# Reading mutations in a minibinder against FabG

The target is a short-chain dehydrogenase/reductase SDR (FabG) from environmental samples.

Target sequence: MFVGFCSLLQEIKINDNGYIFLISSNVIKEPNAKLIISSAYRSAFSSVFKILSKEFAKRQISCINIAPGPINTDRTKELIDDVDAFTKTLPMKRLGKPQEIGDFVKSIVEHDIKYLSGAVINFDGANSNFVY

Starting binder sequence: SSSSSYRVYVATITFGGEDFRLIFIVKKSDDDEDDEDEIDPKEFVKRVLRLLAEALRSYLAAIDDDDDDDDEEEEELRELLRRLISILDKASN

Co-folded model of the target and the binder:
């Protein structure tokens, strides 16, 4: 049962300094029924990723789930009718910058931060109302 | 060699109409100083996706050993896991 799995690990040199980052796409609001369905699939994938973080911990691979809020991309701006009105509703009064996520990932890797494995990190400028 | 040398691979998985971006970052070891260990980025991503699918199969087999739990939430999780495995198999081929 584990022979094929062990062979694959031996073909791929996975070392103790590996990372897997999951970054969900920015979900733009649509009719509530479509938003609910998208949220269910996102939650399922995030849950599977959490389960797998425990398996990858055995190989010293850190799995970190970054859940972004509204980010300043061409796609996001195409989906929002009035960007200025939308950003006024945000706590930080602006969209997030794609570079902020990149800099965050880079900092984690450069400082060898492994103990975030299994975390879901809301990267959203305080937009979420949930405490967890 | 540089203390900040990394190989970066990116894969995107579409599941339920949502895009999930997986970013793999692997540090080069000090004893791999040349480019002879370069693996085609697509082949590296495929191998890691296959590893992920195999880990999911192992997990699914472990929860199936608790046969006959009638929890509808757990059966729904098993179905989602099987669908995700199928997507990963296609992406890794």
């Amino acid at each position: 049962m584990f022979v094929g799995f062990c062979s694959l690990l031996q073909e791929i040199k996975i070392n103790d300094n590996g990372y897997i980052f999951l970054i969900s796409s920015n979900v733009i609001k649509e009719p509530n029924a479509k938003l609910i369905i998208s949220s269910a699939y996102r939650s399922a994938f995030s849950s599977v990723f959490k389960i797998l973080s425990k398996e990858f911990a055995k190989r010293q691979i850190s799995c970190i789930n970054i859940a972004p809020g509204p980010i300043n991309t061409d796609r996001t701006k195409e989906l929002i009718d009035d960007v200025d009105a939308f950003t006024k509703t945000l706590p930080m009064k602006r969209l997030g910058k794609p570079q902020e996520i990149g800099d965050f990932v880079k900092s984690i890797v450069e400082h060898d931060i492994k103990y975030l494995s299994g975390a879901v990190i809301n990267f959203d400028g305080a937009n979420s109302n949930f405490v967890y | 060699s540089s203390s900040s040398s990394y190989r970066v691979y990116v894969a995107t998985i579409t599941f339920g109409g949502e895009d999930f971006r997986l970013i793999f970052i692997v540090k080069k070891s000090d004893d791999d100083e040349d480019d002879e260990d370069e693996i085609d980025p697509k082949e590296f991503v495929k191998r890691v996706l296959r590893l992920l699918a195999e880990a999911l199969r192992s997990y699914l087999a472990a929860i199936d050993d608790d046969d006959d739990d009638d929890d509808e939430e757990e059966e729904e999780l098993r179905e989602l896991l099987r669908r995700l495995i199928s997507i990963l198999d296609k992406a890794s081929n």

Every structure and every effect on binding described here comes from computation, not experiment.

## Round 1: S2N+D19E+A55I

The starting binder is our template, the best design so far. Its loop residue Ser2 has no steady partner, Asp19 in strand 2 pairs backbone to backbone with target Ser25, and Ala55 in helix 1 grazes target Phe5.

For S2N+D19E+A55I, predicted binding is essentially unchanged, so the template stays. The binder shifts, but Glu19 keeps the backbone hydrogen bond, which needs no particular side chain. Asn2 finds no partner, and Ile55 only brushes target Leu52.

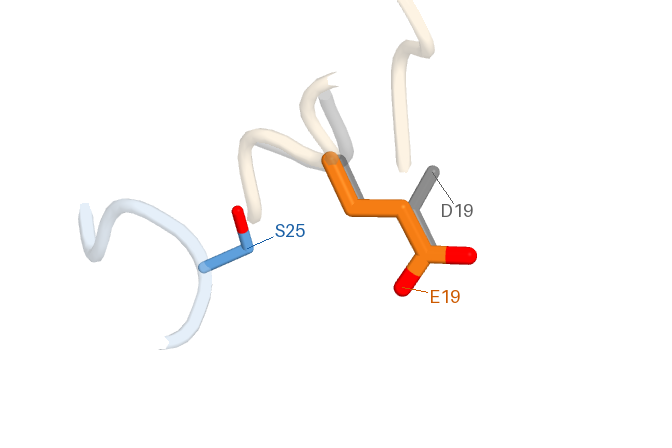
D19E near target Ser25, with the old side chain gray, the new one orange and target residues blue. Dashes in these pictures mark polar contacts in a single prediction; some don't hold up in repeat predictions, and the text doesn't count them.

## Round 2: G16D+E18D+D19E

Binder Gly16, in a loop, lightly touches target Tyr41. In strand 2, Glu18 lies against target Ser38 and hydrogen-bonds to it, while Asp19 pairs with target Ser25.

If you make G16D+E18D+D19E, predicted binding goes up, and this becomes the template. Asp18 and Glu19 preserve the hydrogen bonds, Asp16 grazes target Lys29, and the binder settles into a different pose. D19E brought no gain in round 1, which points tentatively to the other mutations, although the contacts offer no clear explanation.

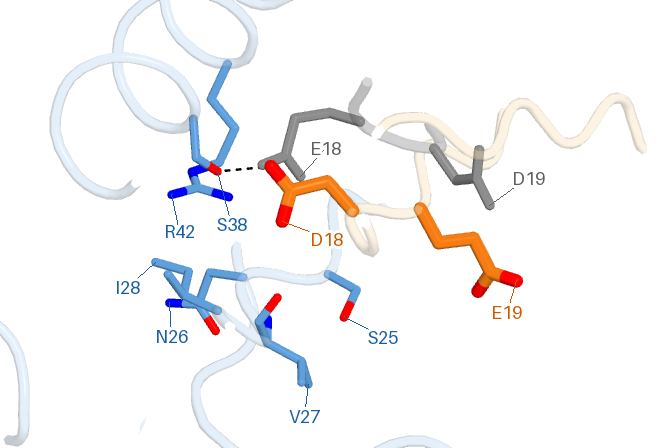
E18D and D19E with target Ser25, Asn26, Ser38 and Arg42.

## Round 3: Y9H+F20G+L51S

Binder Tyr9 in strand 1 rests on target Ile12. Phe20 in strand 2 sits among target Ser24, Tyr41, Arg42 and Phe45, and Leu51 in helix 1 meets target Gly4, Phe5 and Leu8.

The computed call on Y9H+F20G+L51S is worse, and the template is kept. The mutant cannot be placed reliably on the target, so its contacts are unknown. Removing so much hydrophobic surface at once is a plausible cause, but we cannot single out a mutation.

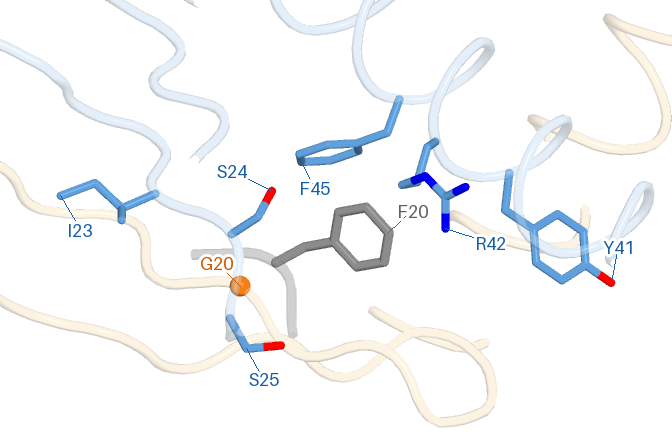
F20G with target Ser24, Tyr41, Arg42 and Phe45.

## Round 4: I25V+R47Q

Binder Ile25 in strand 2 pairs with the backbone of target Tyr19 and leans on target Phe21 and Val109. Arg47 in helix 1 touches target Leu8 and forms a salt bridge with target Glu11.

Following I25V+R47Q, the complex is predicted to be more stable, and both mutations enter the template. Val25 keeps the old contacts and adds packing against target Tyr19, whereas Gln47 has no steady partner. As the pose shifts, binder Val48 reaches target Ile20 and binder Leu56 reaches target Phe45. Better hydrophobic seating may outweigh the lost salt bridge.

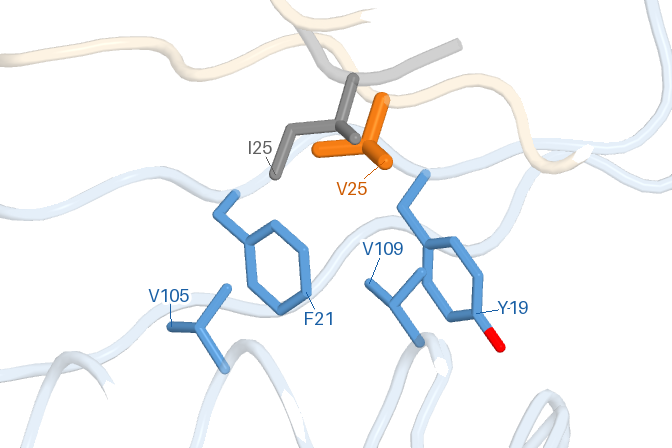
I25V with target Tyr19, Phe21, Val105 and Val109.

## Round 5: R7I+V48A

Binder Arg7 in strand 1 makes no lasting contact. Val48 in helix 1 nestles against target Ile20 and Phe56.

R7I+V48A leaves a weaker binder in the prediction, so neither mutation is kept. Ile7 remains out of contact, and Ala48 loses both partners. Alanine's methyl group is probably too short to reach this hydrophobic patch, though an effect of Ile7 on the binder's own fold cannot be excluded.

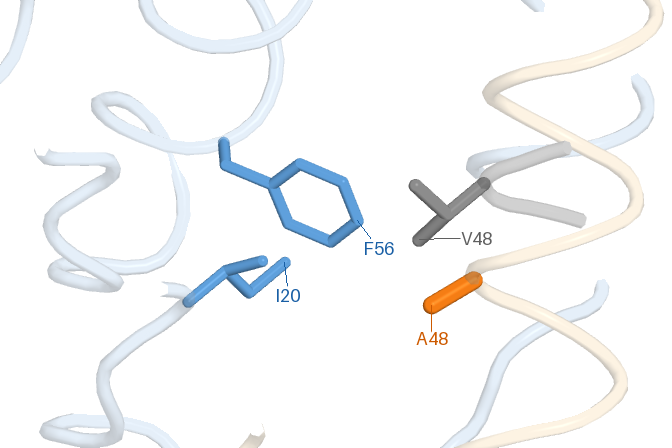
V48A with target Ile20 and Phe56.

## Round 6: D30P+I39R

Both positions lie in a binder loop. Asp30 has no regular partner, and Ile39 just brushes target Lys13 and Ile14.

D30P+I39R leaves the predicted hold on the target about as it was, and the template stands. Neither Pro30 nor Arg39 engages the target. These peripheral positions seem to have little to lose, even when their chemistry changes sharply.

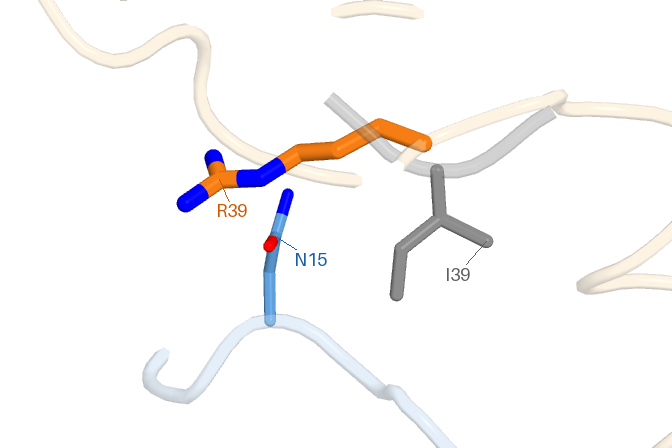
I39R near target Asn15, with the old binder laid onto the new pose.

## Round 7: S3L+F15L

Binder Ser3, in the N-terminal loop, has no steady contact. Phe15 in strand 1 lies against target Tyr41 and hydrogen-bonds to it through the backbone.

For S3L+F15L, predicted binding is improved, giving a new template. Leu3 lies along a target helix at Lys106, Val109 and Glu110, and binder Ser1 gains a backbone hydrogen bond with target Glu110. Leu15 still touches target Tyr41, without the hydrogen bond in this model. Leucine can cover valine and the aliphatic stems of charged residues, so anchoring the terminus is a likely contribution, though S3L is not tested alone.

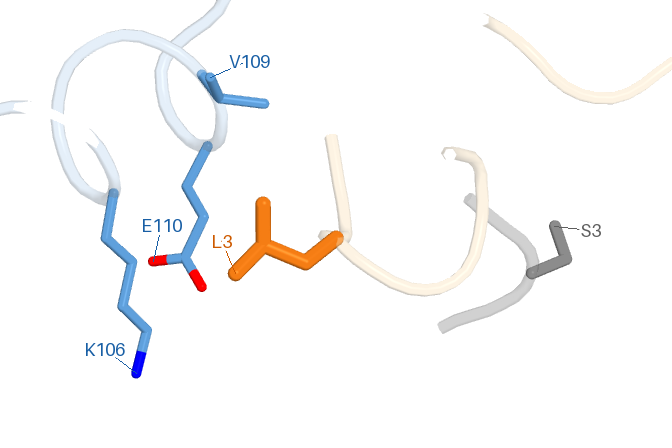
S3L with target Lys106, Val109 and Glu110, with the old binder laid onto the new pose.

## Round 8: R21Q+L52I

Binder Arg21 in strand 2 pairs with the backbone of target Ile23. Leu52 in helix 1 contacts target Phe45.

If you make R21Q+L52I, predicted binding stays put, and so does the template. Gln21 preserves the strand pairing, while Ile52 meets target Phe45 and Val48. One branched hydrophobic side chain apparently serves as well as the other against this greasy helix face.

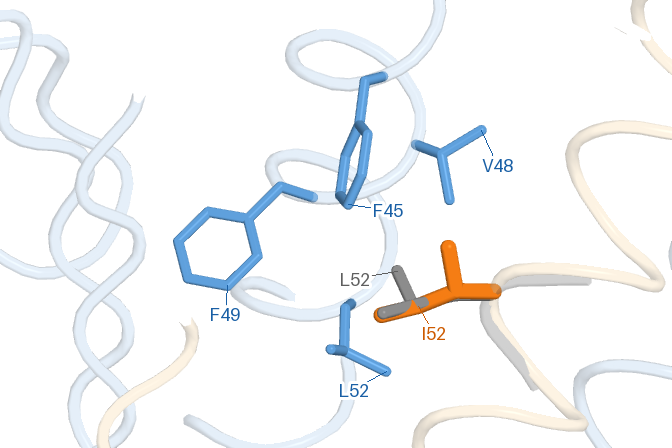
L52I with target Phe45, Val48, Phe49 and Leu52.

## Round 9: F20Y+D37E+E38K

Binder Phe20 fits among target Leu22, Ser24, Tyr41 and Phe45. The binder's loop residues Asp37 and Glu38 both graze target Lys13.

The predicted call on F20Y+D37E+E38K is worse, and the mutations are dropped. Tyr20 retains target Ser24 and Phe45 but loses Leu22 and Tyr41, and neither loop residue stays in contact. The hydroxyl may sit poorly in a largely nonpolar pocket. Swapping an acid for a lysine near target Lys13 could also cost something.

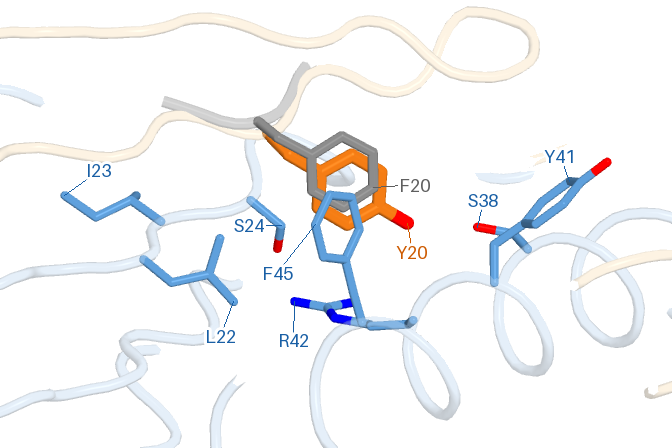
F20Y with target Leu22, Ser24, Tyr41 and Phe45.

## Round 10: I23V+L77I

Binder Ile23 in strand 2 pairs with the backbone of target Phe21 and touches target Phe21 and Ile23. Leu77 in helix 2 rests on target Ala40 and Tyr41.

Following I23V+L77I, the modelled complex is about equally stable, so the template remains. Val23 gives up the side-chain packing but keeps the hydrogen bonding, and Ile77 now meets target Ile37 and Ala40. These conservative swaps appear tolerable because the strand stays paired and the helix stays covered.

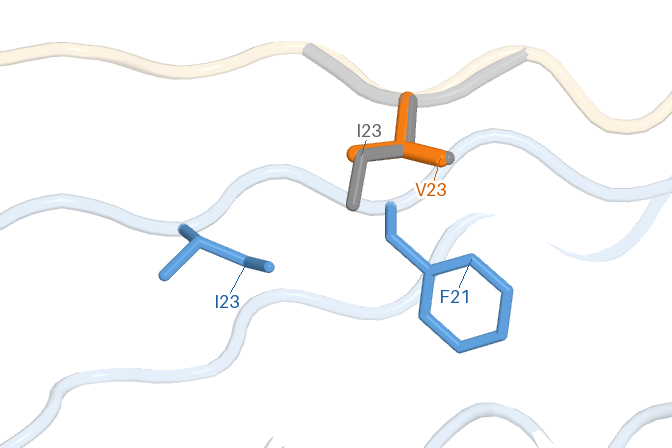
I23V with target Phe21 and Ile23.

## Round 11: V26I+L80A

Binder Val26 in strand 2 currently has no steady partner. Leu80 in helix 2 presses against target Tyr41.

V26I+L80A yields a stronger binder in the prediction and becomes the template. Ile26 skims target Asn15 and Asn17, and Ala80 still reaches target Tyr41. Binder Asp18 gains contact with target Asn26, and binder Phe20 with target Arg42. Binder Leu52 trades target Phe45 for target Leu52. A smaller residue at position 80 may let the surfaces settle together, but the two mutations cannot be separated.

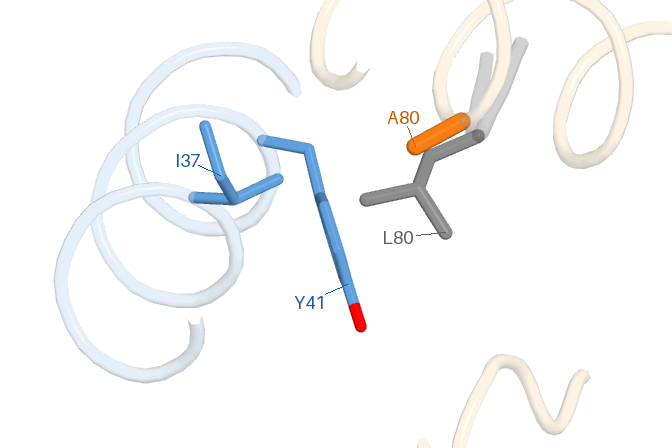
L80A with target Ile37 and Tyr41.

## Round 12: F44G+R83K

Binder Phe44 in helix 1 lies against target Phe56. Arg83 in helix 2 has no lasting contact in this template.

F44G+R83K leaves the computed hold roughly as it was, and we keep the template. Gly44 only grazes target Ile12, Lys13 and Ile14, while Lys83 remains free. Losing a whole ring costs surprisingly little. That contact may be dispensable, or new backbone hydrogen bonds from binder Gly17 to target Arg75 and binder Lys27 to target Asn15 may compensate.

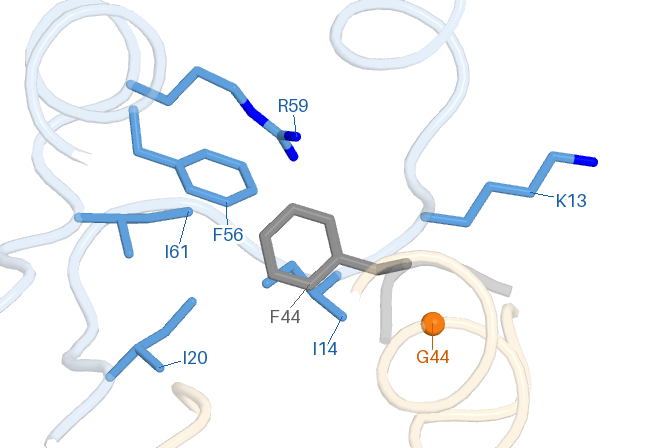
F44G with target Lys13, Ile14, Ile20 and Phe56.

## Round 13: F20W+E73M

Binder Phe20 is now surrounded by target Leu22, Ser24, Tyr41, Arg42 and Phe45. Glu73 in helix 2 lightly touches target Ile37.

For F20W+E73M, predicted binding is about unchanged, and the template holds. Trp20 keeps all of phenylalanine's partners, and Met73 rests on target Ile36. The pocket seems to accept a larger aromatic ring without rewarding it. Since tyrosine lost contacts here, ring shape and the placement of polar atoms may matter more than size.

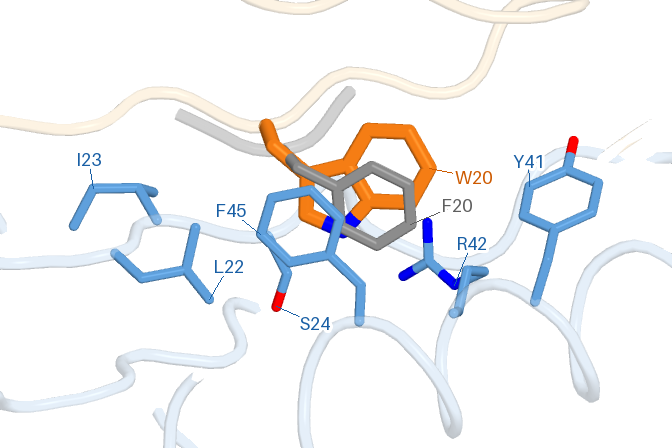
F20W with target Leu22, Ser24, Tyr41, Arg42 and Phe45.

## Round 14: A55L+L56V

These positions are neighbors in binder helix 1. Ala55 touches target Val48, and Leu56 spans target Ala44, Phe45 and Val48.

If you make A55L+L56V, predicted binding stays level, so neither is carried forward. Leu55 spreads over target Phe5, Val48, Ile51 and Leu52, while Val56 retains only target Val48. The gain at one position may simply offset the loss at the next.

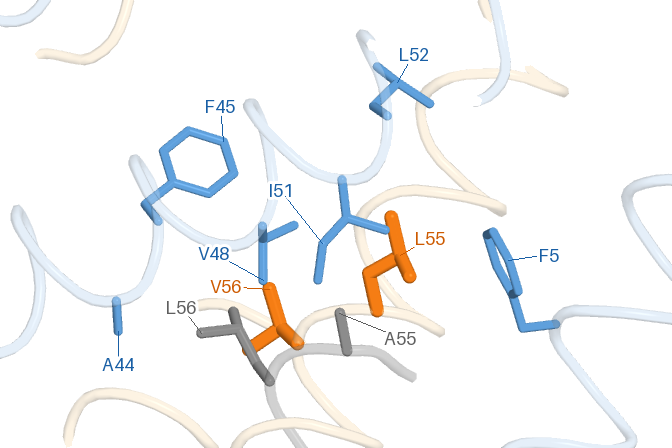
A55L and L56V with target Phe5, Ala44, Phe45, Val48, Ile51 and Leu52.

## Round 15: V10Y+P41V+L81N

Binder Val10 in strand 1 and Pro41 in helix 1 have no regular target partners. Leu81 in helix 2 sits against target Tyr41.

The modelled call on V10Y+P41V+L81N is worse, leaving the template in place. Tyr10 and Val41 make no steady contacts, and Asn81 only brushes target Ala40. Binder Leu15 and Asp18 also lose hydrogen bonds to target Tyr41. A polar amide is probably a poor substitute for leucine beside that ring, although the other mutations could disturb the binder's fold.

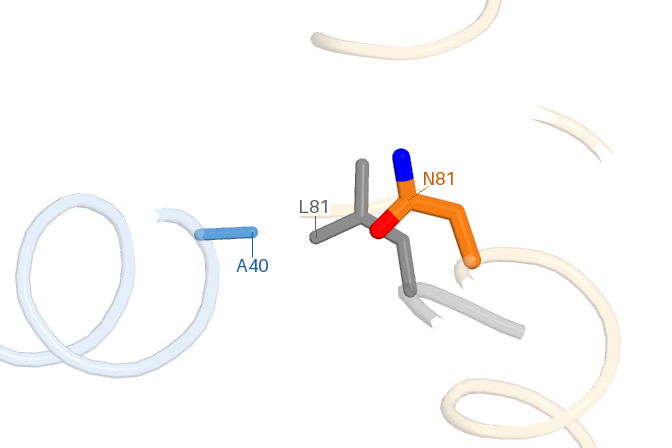
L81N near target Ala40, with the old binder laid onto the new pose.

## Round 16: S1H+R21L

Binder Ser1 forms a backbone hydrogen bond with target Glu110, and Arg21 pairs with the backbone of target Ile23.

Following S1H+R21L, the complex is predicted to be less stable, and the template is retained. His1 hardly reaches target Glu110, while Leu21 keeps the pairing and adds packing against target Ile23. Loss of the terminal hydrogen bond may be responsible. Alternatively, position 21 may prefer a polar residue, since glutamine was tolerated there.

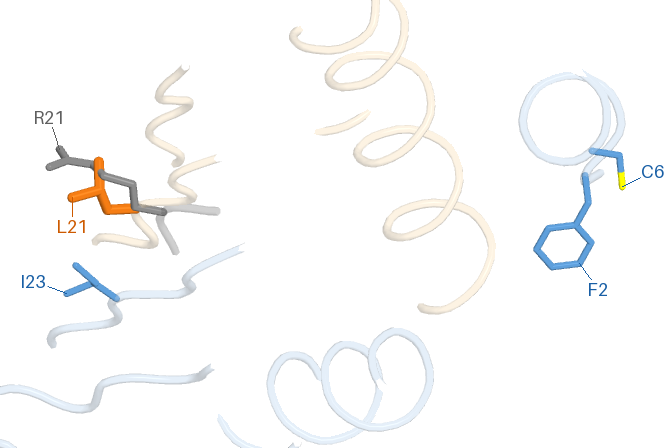
R21L with target Phe2, Cys6 and Ile23.

## Round 17: I23V+L52E

Binder Ile23 pairs with the backbone of target Phe21. Binder Leu52, in helix 1, meets the target's own Leu52.

I23V+L52E leaves a far weaker binder in the prediction, and it is discarded. Val23 stays paired and touches target Phe21, but Glu52 lies against target Val48 and the pose shifts. Binder Val48 and Ala55 lose hydrophobic contacts. Because I23V was tolerated in round 10, L52E is the likelier cause: burying a carboxylate on a nonpolar surface is costly.

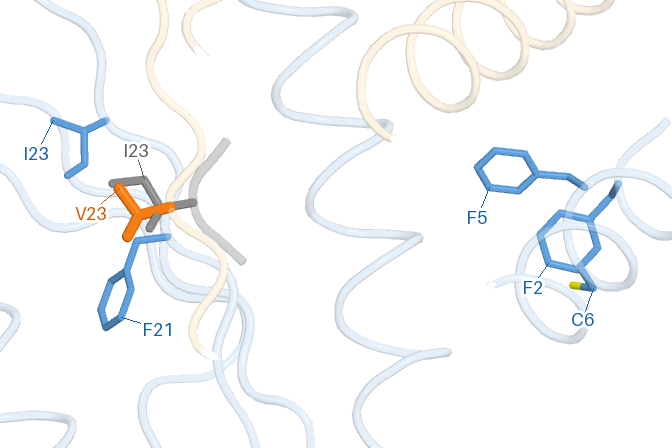
I23V with target Phe2, Phe5, Cys6, Phe21 and Ile23.

## Round 18: F20L+D32A+L81N

Binder Phe20 occupies the pocket formed by target Leu22, Ser24, Tyr41, Arg42 and Phe45. The loop residue Asp32 has no steady partner, and Leu81 rests on target Tyr41.

F20L+D32A+L81N leaves the predicted hold much looser, so the template stays. Leu20 loses target Arg42, Ala32 remains free, and Asn81 touches target Tyr41, though binder Leu15 loses its hydrogen bond to that residue. L81N also accompanied the decline in round 15. The larger drop here may reflect leucine filling the pocket less well than an aromatic ring.

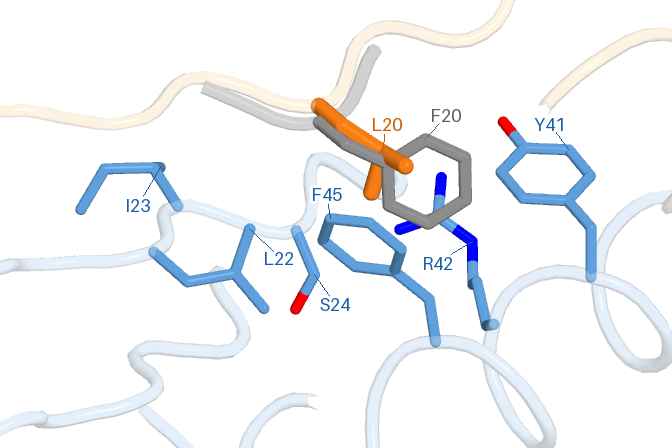
F20L with target Leu22, Ser24, Tyr41, Arg42 and Phe45.

## Round 19: L3F+S29N

Binder Leu3 leans on target Val109, while Ser29, in a binder loop, has no lasting contact.

For L3F+S29N, predicted binding is essentially unchanged, and the template is kept. Phe3 reaches target Lys106, Val109 and Glu110, and Asn29 finds no partner. Leucine may already supply the hydrophobic cover this site can use.

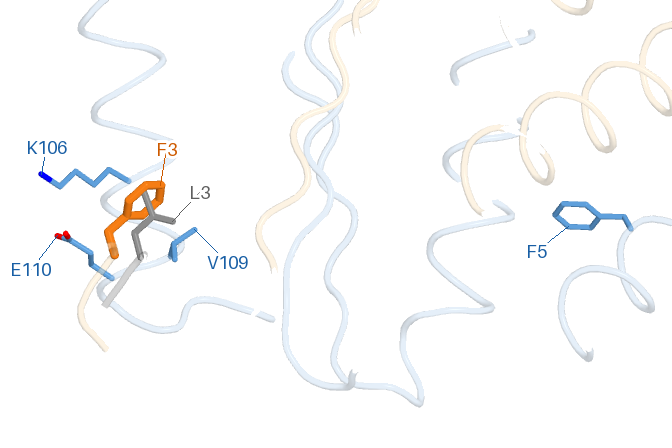
L3F with target Phe5, Lys106, Val109 and Glu110.

## The resulting design

The best design overall is the template from round 11, carrying S3L+F15L+G16D+E18D+D19E+I25V+V26I+R47Q+L80A. Its predicted binding is far better than that of the starting binder, and its interface is modelled with confidence.

Final binder sequence: SSLSSYRVYVATITLDGDEFRLIFVIKKSDDDEDDEDEIDPKEFVKQVLRLLAEALRSYLAAIDDDDDDDDEEEEELREALRRLISILDKASN

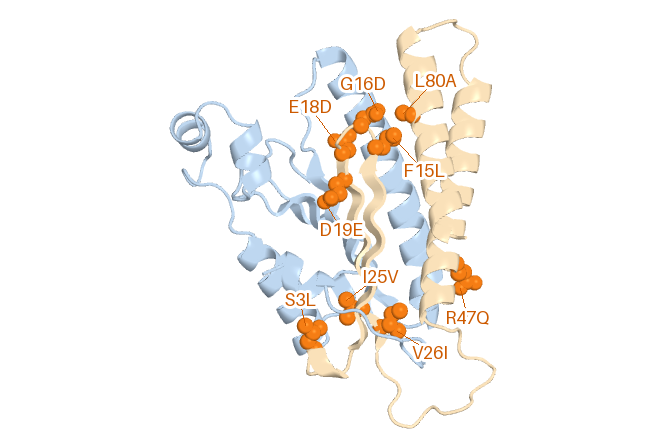
The whole final complex, with the target pale blue, the binder pale orange and side chains that differ from the start as orange spheres.

## What this target wants from a binder

The predictions favor a binder that extends the target's sheet. Binder positions 19, 21, 23, 25 and 27 pair with target Ser25, Ile23, Phe21, Tyr19 and Asn17. These backbone bonds survive several side-chain swaps. Valine suits position 25, and aspartate at 18 hydrogen-bonds to target Ser38 and Tyr41.

Beside the strand, the models favor phenylalanine or tryptophan at binder position 20, in the pocket between target Leu22, Tyr41 and Phe45. Binder helix 1 should present branched hydrophobic residues at 48, 51, 52 and 56 to target Ile20, Phe45, Val48, Leu52 and Phe56. Around target Tyr41, the favored arrangement has leucine at binder positions 15 and 81, leucine or isoleucine at 77, and alanine at 80. Leucine or phenylalanine at binder position 3 covers target Val109, with Ser1 bonded to target Glu110.

Above all, the predictions argue against a charge at binder position 52. They also disfavor designs with alanine at 48, asparagine at 81, or glycine, leucine or tyrosine at 20, although each of these was tried only alongside other mutations.